Side-chain swaps in a nanobody against protocadherin alpha-7

A phenylalanine in a loop, followed by two prolines, is the most distinctive residue of this site on a cadherin domain of human protocadherin alpha-7. Beside the loop, beta strands offer a mix of nonpolar, polar and charged side chains.

The target sequence was: DRTLYTVKLPENVSIGTLVIHPNASDLDEGLNGDIIYSFSSDVSPDIKSKFHMDPLSGAITVIGHMDFEESRAHKIPVEAVDKGFPPLAGHCTVLVEVVDVNDNAPQL

The starting nanobody was: QVQLVESGGGLVQAGGTLKLSCAASGSISSMLLMAWYRQAPGKQRELVASIFIDGYTNYADSVKGRFTISKDNAENTLYLRMNSLKPEDTAVYYCKAYRIEDNVLYYYWGQGTQVTVSS

Predicted structure:
Amino acid sequence: DRTLYTVKLPENVSIGTLVIHPNASDLDEGLNGDIIYSFSSDVSPDIKSKFHMDPLSGAITVIGHMDFEESRAHKIPVEAVDKGFPPLAGHCTVLVEVVDVNDNAPQL
Amino acid sequence: QVQLVESGGGLVQAGGTLKLSCAASGSISSMLLMAWYRQAPGKQRELVASIFIDGYTNYADSVKGRFTISKDNAENTLYLRMNSLKPEDTAVYYCKAYRIEDNVLYYYWGQGTQVTVSS
């Protein structure tokens, strides 16, 4: 089964903002510091244009602008491969929910 | 797309030495993991040795101390030096590579090279 993580980001989020840092224990067994992270092969070009994943740490950061009116949610399929013998793959999905940040304060 | 081509197999007497090569059509300096697998007749393909981008290596227990995995980034070639060969090492040996491109992991296999160890 694939683990699901949900993260909320405002649409005015800055480039470089950390979205999430996946925990290796949530995916598959591996040696500490021995996990290689990537997007799964079914990742959309839209995801690749908006997010980057560091293959060694698994940190996902924003590299493209969020637009609530364009899309309210982004599914990021993640694959992790350990340095086991043989290497094993684990998968998860990071769901990024884009929050509308209008010019006004939140409604009371 | 990366192509992997194995060579260096052949017939050798027990106790002998062979060096396998796996030539890549592109740079291997960016490969996160490269490995040798083997498949004996009637058996499942099994991992023999692996080498990671940081130089970390690992070996199957059955080949530890006899086989050495290495790579040459300048020649874009992965190697397996096999010493003290035994008849049970007879198999088709395959090269595998793991490459990340645009945050997506790709796997590549070679076509294999036959190693036959006579008693």

Every structure and effect on binding here is a model's prediction, presumably a reasonable guess, and none was measured. Numbering runs sequentially along each chain, without an antibody scheme.

At the start, the binder's framework and CDR2 met the target's loop around Phe85, while CDR3 lay across the strands carrying Ser38, Phe39 and Val81. Each step altered the working design, meaning the best one so far.

The first swap was F52Y in CDR2, where the binder's phenylalanine rested against the target's Lys83. It was a predicted loss. The variant could not be placed confidently on the target, so no contacts explain the result, though the added hydroxyl may have been hard to accommodate.

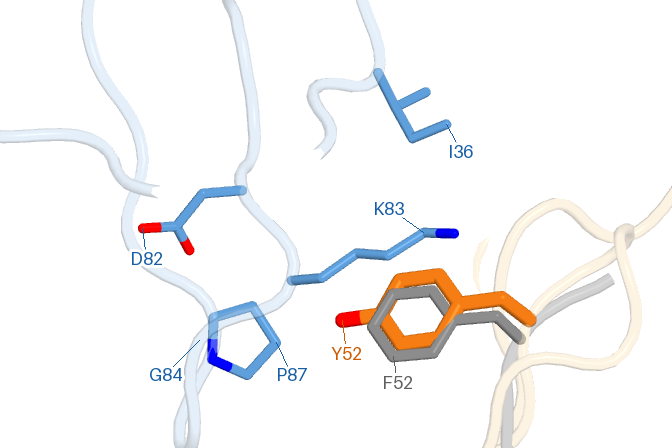
F52Y is shown near the target's Ile36 and Lys83, with the old side chain gray, the new one orange and target residues blue. Dashes in these pictures mark polar contacts in a single prediction; the text follows the consensus of the predictions, so the two can differ.

N58V replaced a CDR2 asparagine that lay against the target's Phe85. This swap was expected to hurt. No reliable binding arrangement emerged, and one possibility is that valine, branching close to the backbone, fitted poorly there.

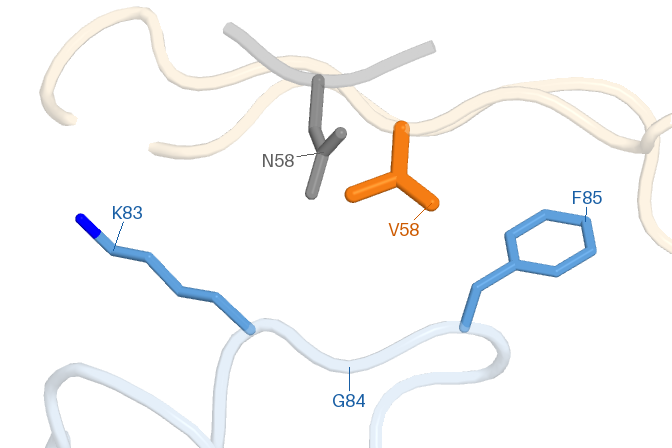
N58V is shown beside the target's Lys83, Gly84 and Phe85.

With F52L, the binder's ring against the target's Lys83 gave way to leucine, for a predicted loss. The complex was uncertain, but a smaller side chain without a flat face would plausibly cover less of the lysine.

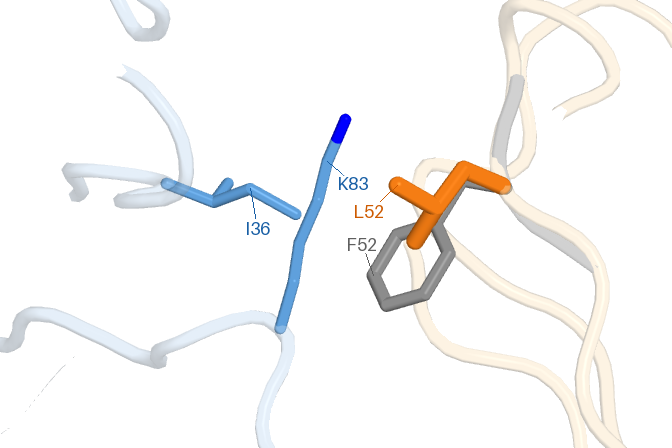
F52L, laid onto the earlier design's pose, is shown with the target's Ile36 and Lys83.

Y56R changed a CDR2 tyrosine that only grazed the target's Lys83. The change was expected to hurt, and it left the binder's placement in doubt. Repulsion between arginine and the lysine may have contributed.

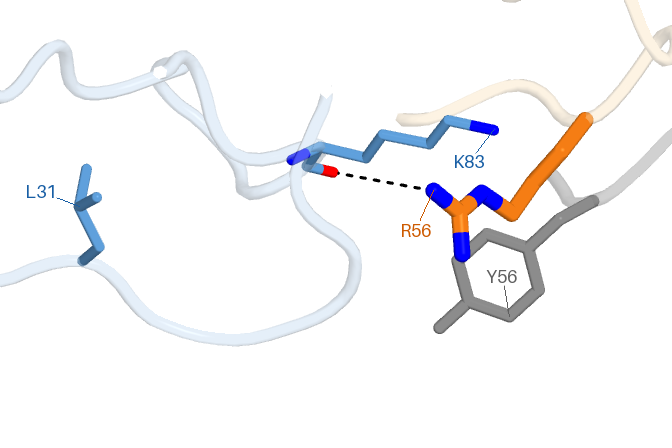
Y56R appears with the target's Leu31 and Lys83.

In CDR3, Y98F removed the hydroxyl from a tyrosine in marginal contact with the target's Pro87. A predicted loss followed. Without a trustworthy model of the complex the cause stayed unclear, and the starting nanobody remained the working design.

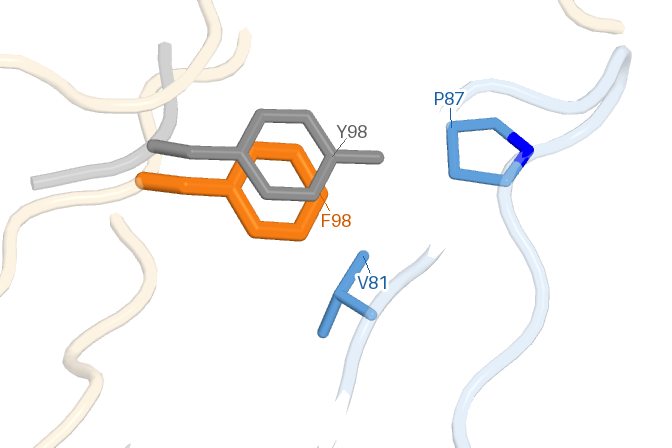
Y98F is drawn near the target's Val81 and Pro87.

N103M replaced a CDR3 asparagine that touched the target's Phe39 and Met53 and hydrogen-bonded to the backbone of each. It brought a predicted gain and was carried forward. Methionine kept the backbone-to-backbone bond and packing with Phe39, and traded Met53 for the target's Lys48 and His52. The binder's neighboring Asp102 also gained packing and a salt bridge with Lys48. The flexible, nonpolar side chain probably suited this patch, though the new charge pair may share the credit.

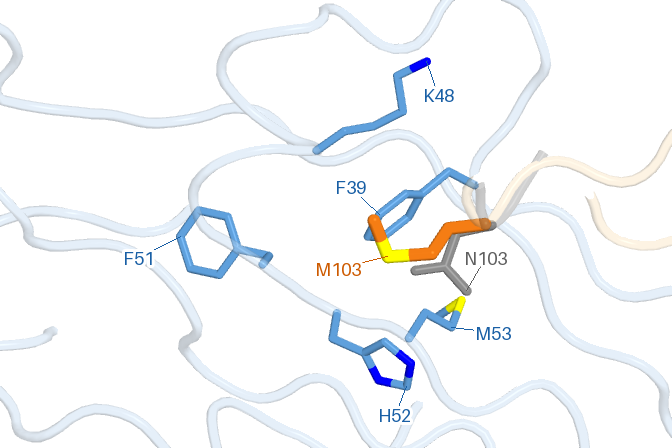
N103M is shown among the target's Phe39, Lys48, His52 and Met53.

Y59L altered a CDR2 tyrosine that brushed the target's Phe85. Predicted binding was essentially unchanged, and the swap was not kept. Leucine made the same faint contact, suggesting a position at the margin of the interface.

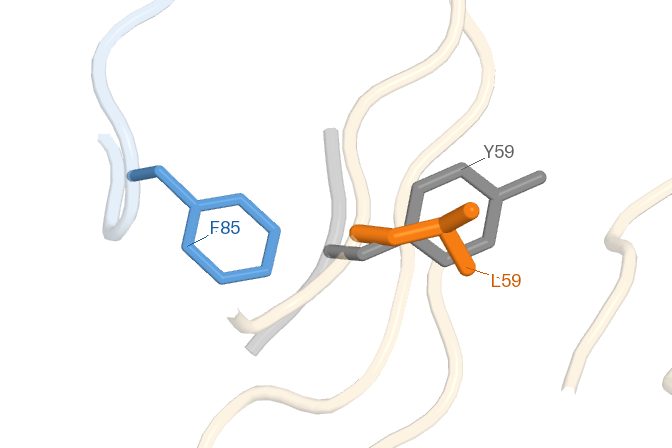
Y59L is shown with the target's Phe85.

F52W enlarged the CDR2 ring, which in the working design touched the target's Ile36 as well as Lys83. This was expected to help, and tryptophan stayed. It lay against Lys83 alone, and the binder's Leu33 lost its contact with the target's Pro87, so the contacts do not readily explain the gain. A broad aromatic face may cover the lysine's hydrocarbon stem better than leucine while avoiding tyrosine's hydroxyl, although those two were tried before Met103 was present.

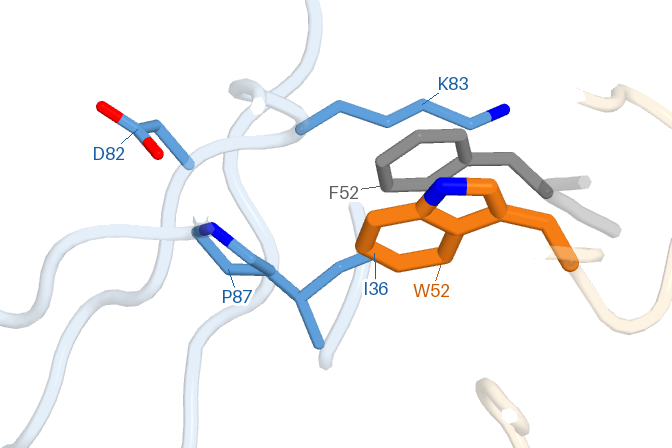
F52W appears with the target's Ile36, Lys83 and Pro87.

L105F put a ring in place of the CDR3 leucine that sat on the target's Val81. The result was a predicted loss. Phenylalanine reached the target's Ile36, Tyr37, Ser38, Glu79 and Val81, and its backbone hydrogen-bonded to Ser38. The wider contact did not mean a better fit, perhaps because the extra bulk disturbed the seating of CDR3.

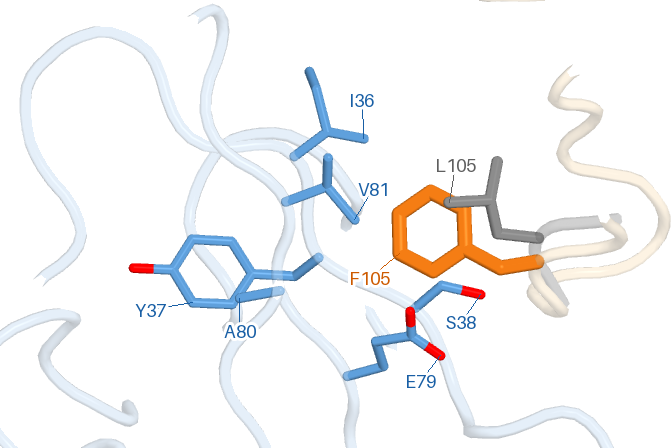
L105F is drawn against the target's Ile36, Tyr37, Ser38, Glu79 and Val81.

I100Y replaced a CDR3 isoleucine that by then leaned on the target's Pro55. A predicted gain put it into the working design. Tyrosine kept that contact, added the target's Ile36 and Ser38, and hydrogen-bonded to the backbone of Tyr37. The binder's Tyr107 also regained a hydrogen bond to the target's Glu79, seen at the start. Tyrosine likely suited position 100 because it could both cover the strand and satisfy a polar backbone group.

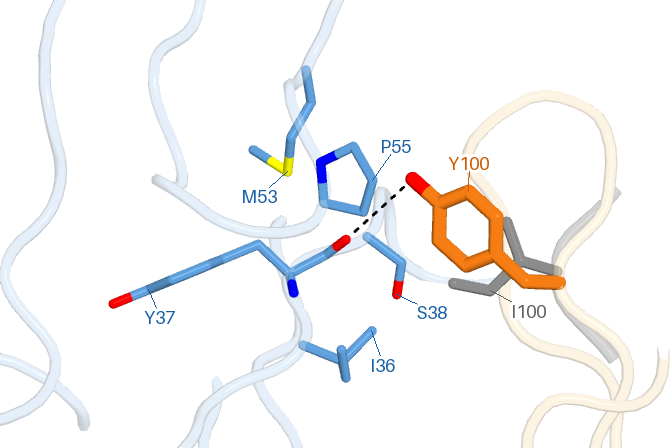
I100Y is shown with the target's Ile36, Tyr37, Ser38 and Pro55.

D54A removed the CDR2 aspartate that formed a salt bridge with the target's Lys83. The predicted loss was large. Alanine made no lasting contact, and the lysine was presumably left against the binder without a compensating charge.

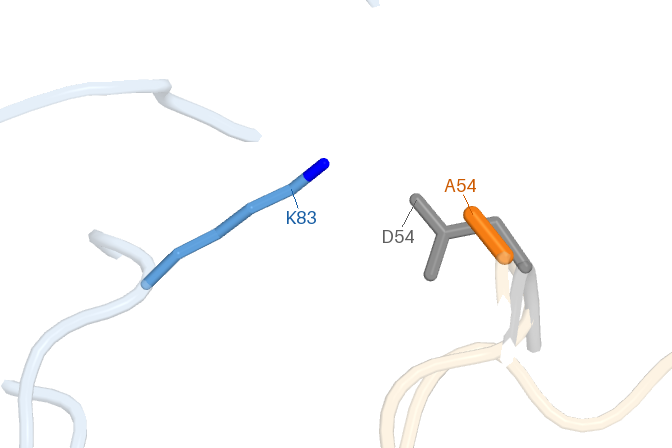
D54A is shown beside the target's Lys83.

Y59V put valine in place of the binder's tyrosine at the fringe of the target's Phe85. It was expected to make little difference and was set aside. Like leucine, valine only skimmed the ring, consistent with a tolerant position.

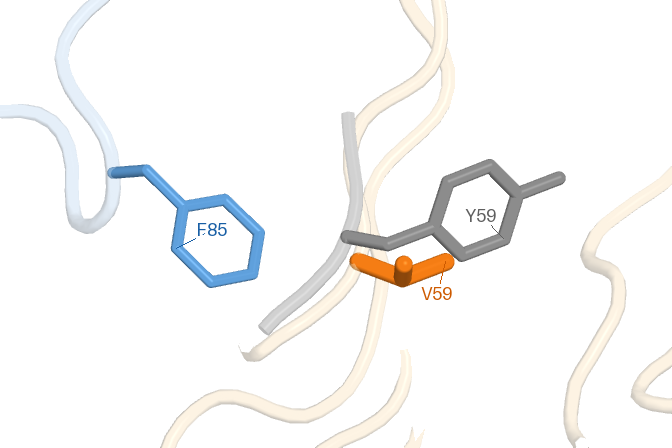
Y59V appears near the target's Phe85.

The next step was N58S+Y100P+Y107V. The binder's Asn58 had touched the target's Phe85, its Tyr100 had engaged Ile36, Tyr37, Ser38 and Pro55, and its Tyr107 had bonded to Glu79. Together the swaps were expected to hurt. Serine still met Phe85, but neither proline nor valine held a contact. Losing the tyrosines' interactions is the likely cause, and proline may also have distorted CDR3, but no single swap can be blamed.

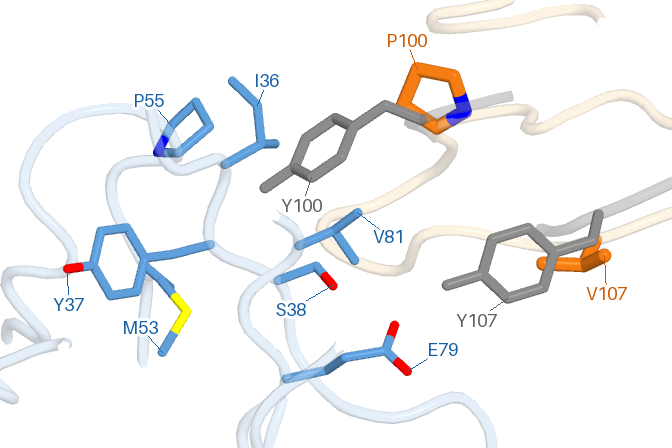
Y100P and Y107V are shown with target residues including Ile36, Tyr37, Pro55 and Glu79.

L32G stripped the side chain from a CDR1 leucine that rested on the target's Ile36. This gave a predicted loss. Glycine had no steady partner, so the swap probably cost a nonpolar contact and may have loosened the loop.

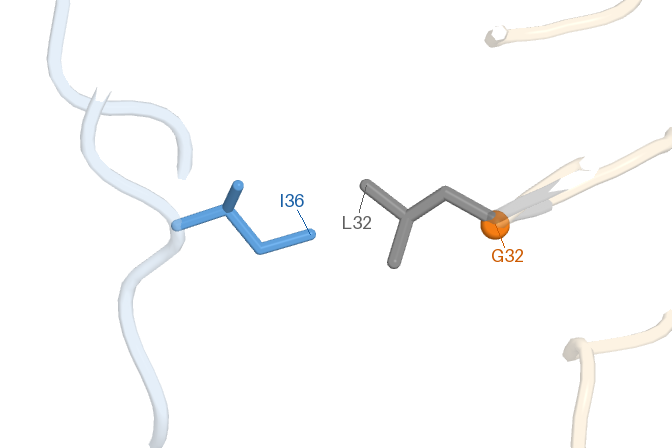
L32G is drawn with the target's Ile36.

N58R+Y59V+R99E changed the binder's Asn58, which lay on the target's Phe85, its Tyr59, which grazed that ring, and its Arg99 in CDR3, which had no stable target contact. The combination was expected to help, and all three swaps were kept. Arg58 still lay on Phe85, Val59 grazed it and Glu99 found no partner, so the contacts leave the gain unexplained. Since Y59V alone had been neutral, the benefit may have involved arginine's attraction to an aromatic ring, the charge reversal at 99, or the swaps acting together.

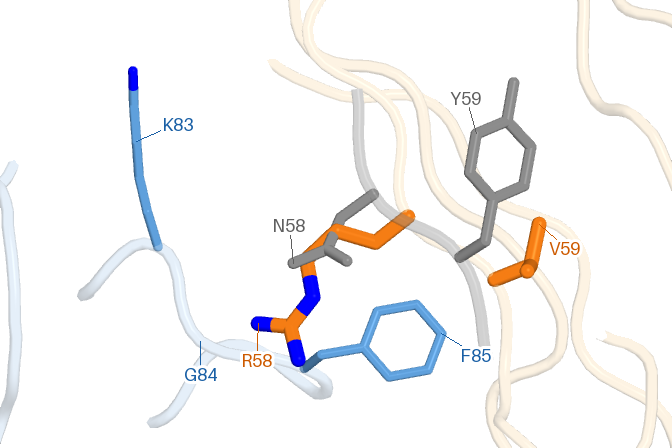
N58R and Y59V are shown beside the target's Lys83, Gly84 and Phe85.

D102V replaced the CDR3 aspartate that packed against the target's Lys48 and formed a salt bridge with it. The outcome was a predicted loss. Valine made only glancing contact with the lysine, which suggests that the charge pair had been useful.

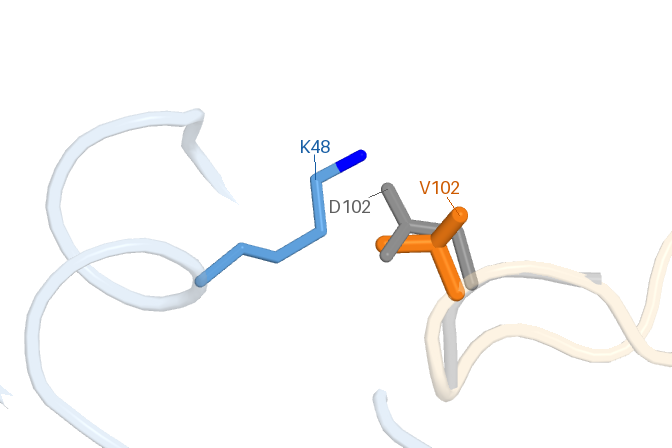
D102V is shown with the target's Lys48.

The best design overall carried F52W+N58R+Y59V+R99E+I100Y+N103M. It showed a large predicted gain over the start, and its interface was modelled with confidence.

Its sequence was: QVQLVESGGGLVQAGGTLKLSCAASGSISSMLLMAWYRQAPGKQRELVASIWIDGYTRVADSVKGRFTISKDNAENTLYLRMNSLKPEDTAVYYCKAYEYEDMVLYYYWGQGTQVTVSS

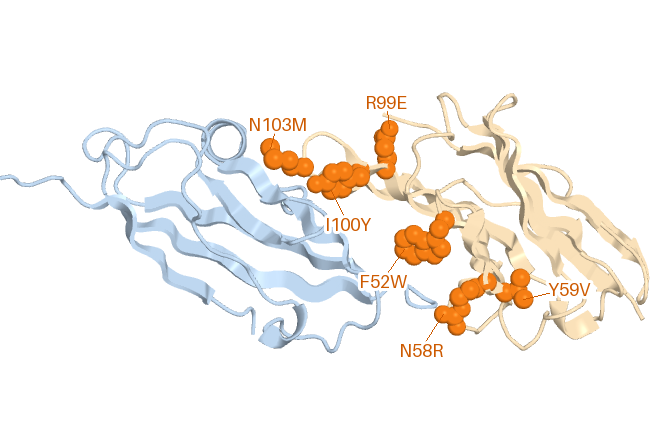
The whole final complex is shown with the target pale blue, the binder pale orange and side chains that differ from the start as orange spheres.

Along the target's strands, the predictions favored a CDR3 that combined packing with hydrogen bonds to the backbone. The binder's Tyr100 covered Ile36, Ser38 and Pro55 while bonding to Tyr37, and its flexible Met103 lay against Phe39, Lys48 and His52. Leucines at binder positions 32 and 105 suited the target's Ile36 and Val81. The binder's Tyr107 bonded to the target's Glu79, though its value was never tested alone.

At the target's lysines, the predictions favored acidic partners: the binder's Asp102 for Lys48 and its Asp54 for Lys83, with the broad ring of its Trp52 alongside. Removing Asp54 caused the largest predicted loss, although its salt bridge was not among the final model's contacts. The target's Phe85 was surrounded by the binder's Leu47, Ser50, Arg58 and Ala60, with arginine supported only as part of a combination, while binder position 59 tolerated change.

The predictions argued against removing either aspartate or the side chain of Leu32 from the binder. They also disfavored tyrosine or leucine at its position 52, arginine at 56, valine at 58, and phenylalanine at 98 or 105.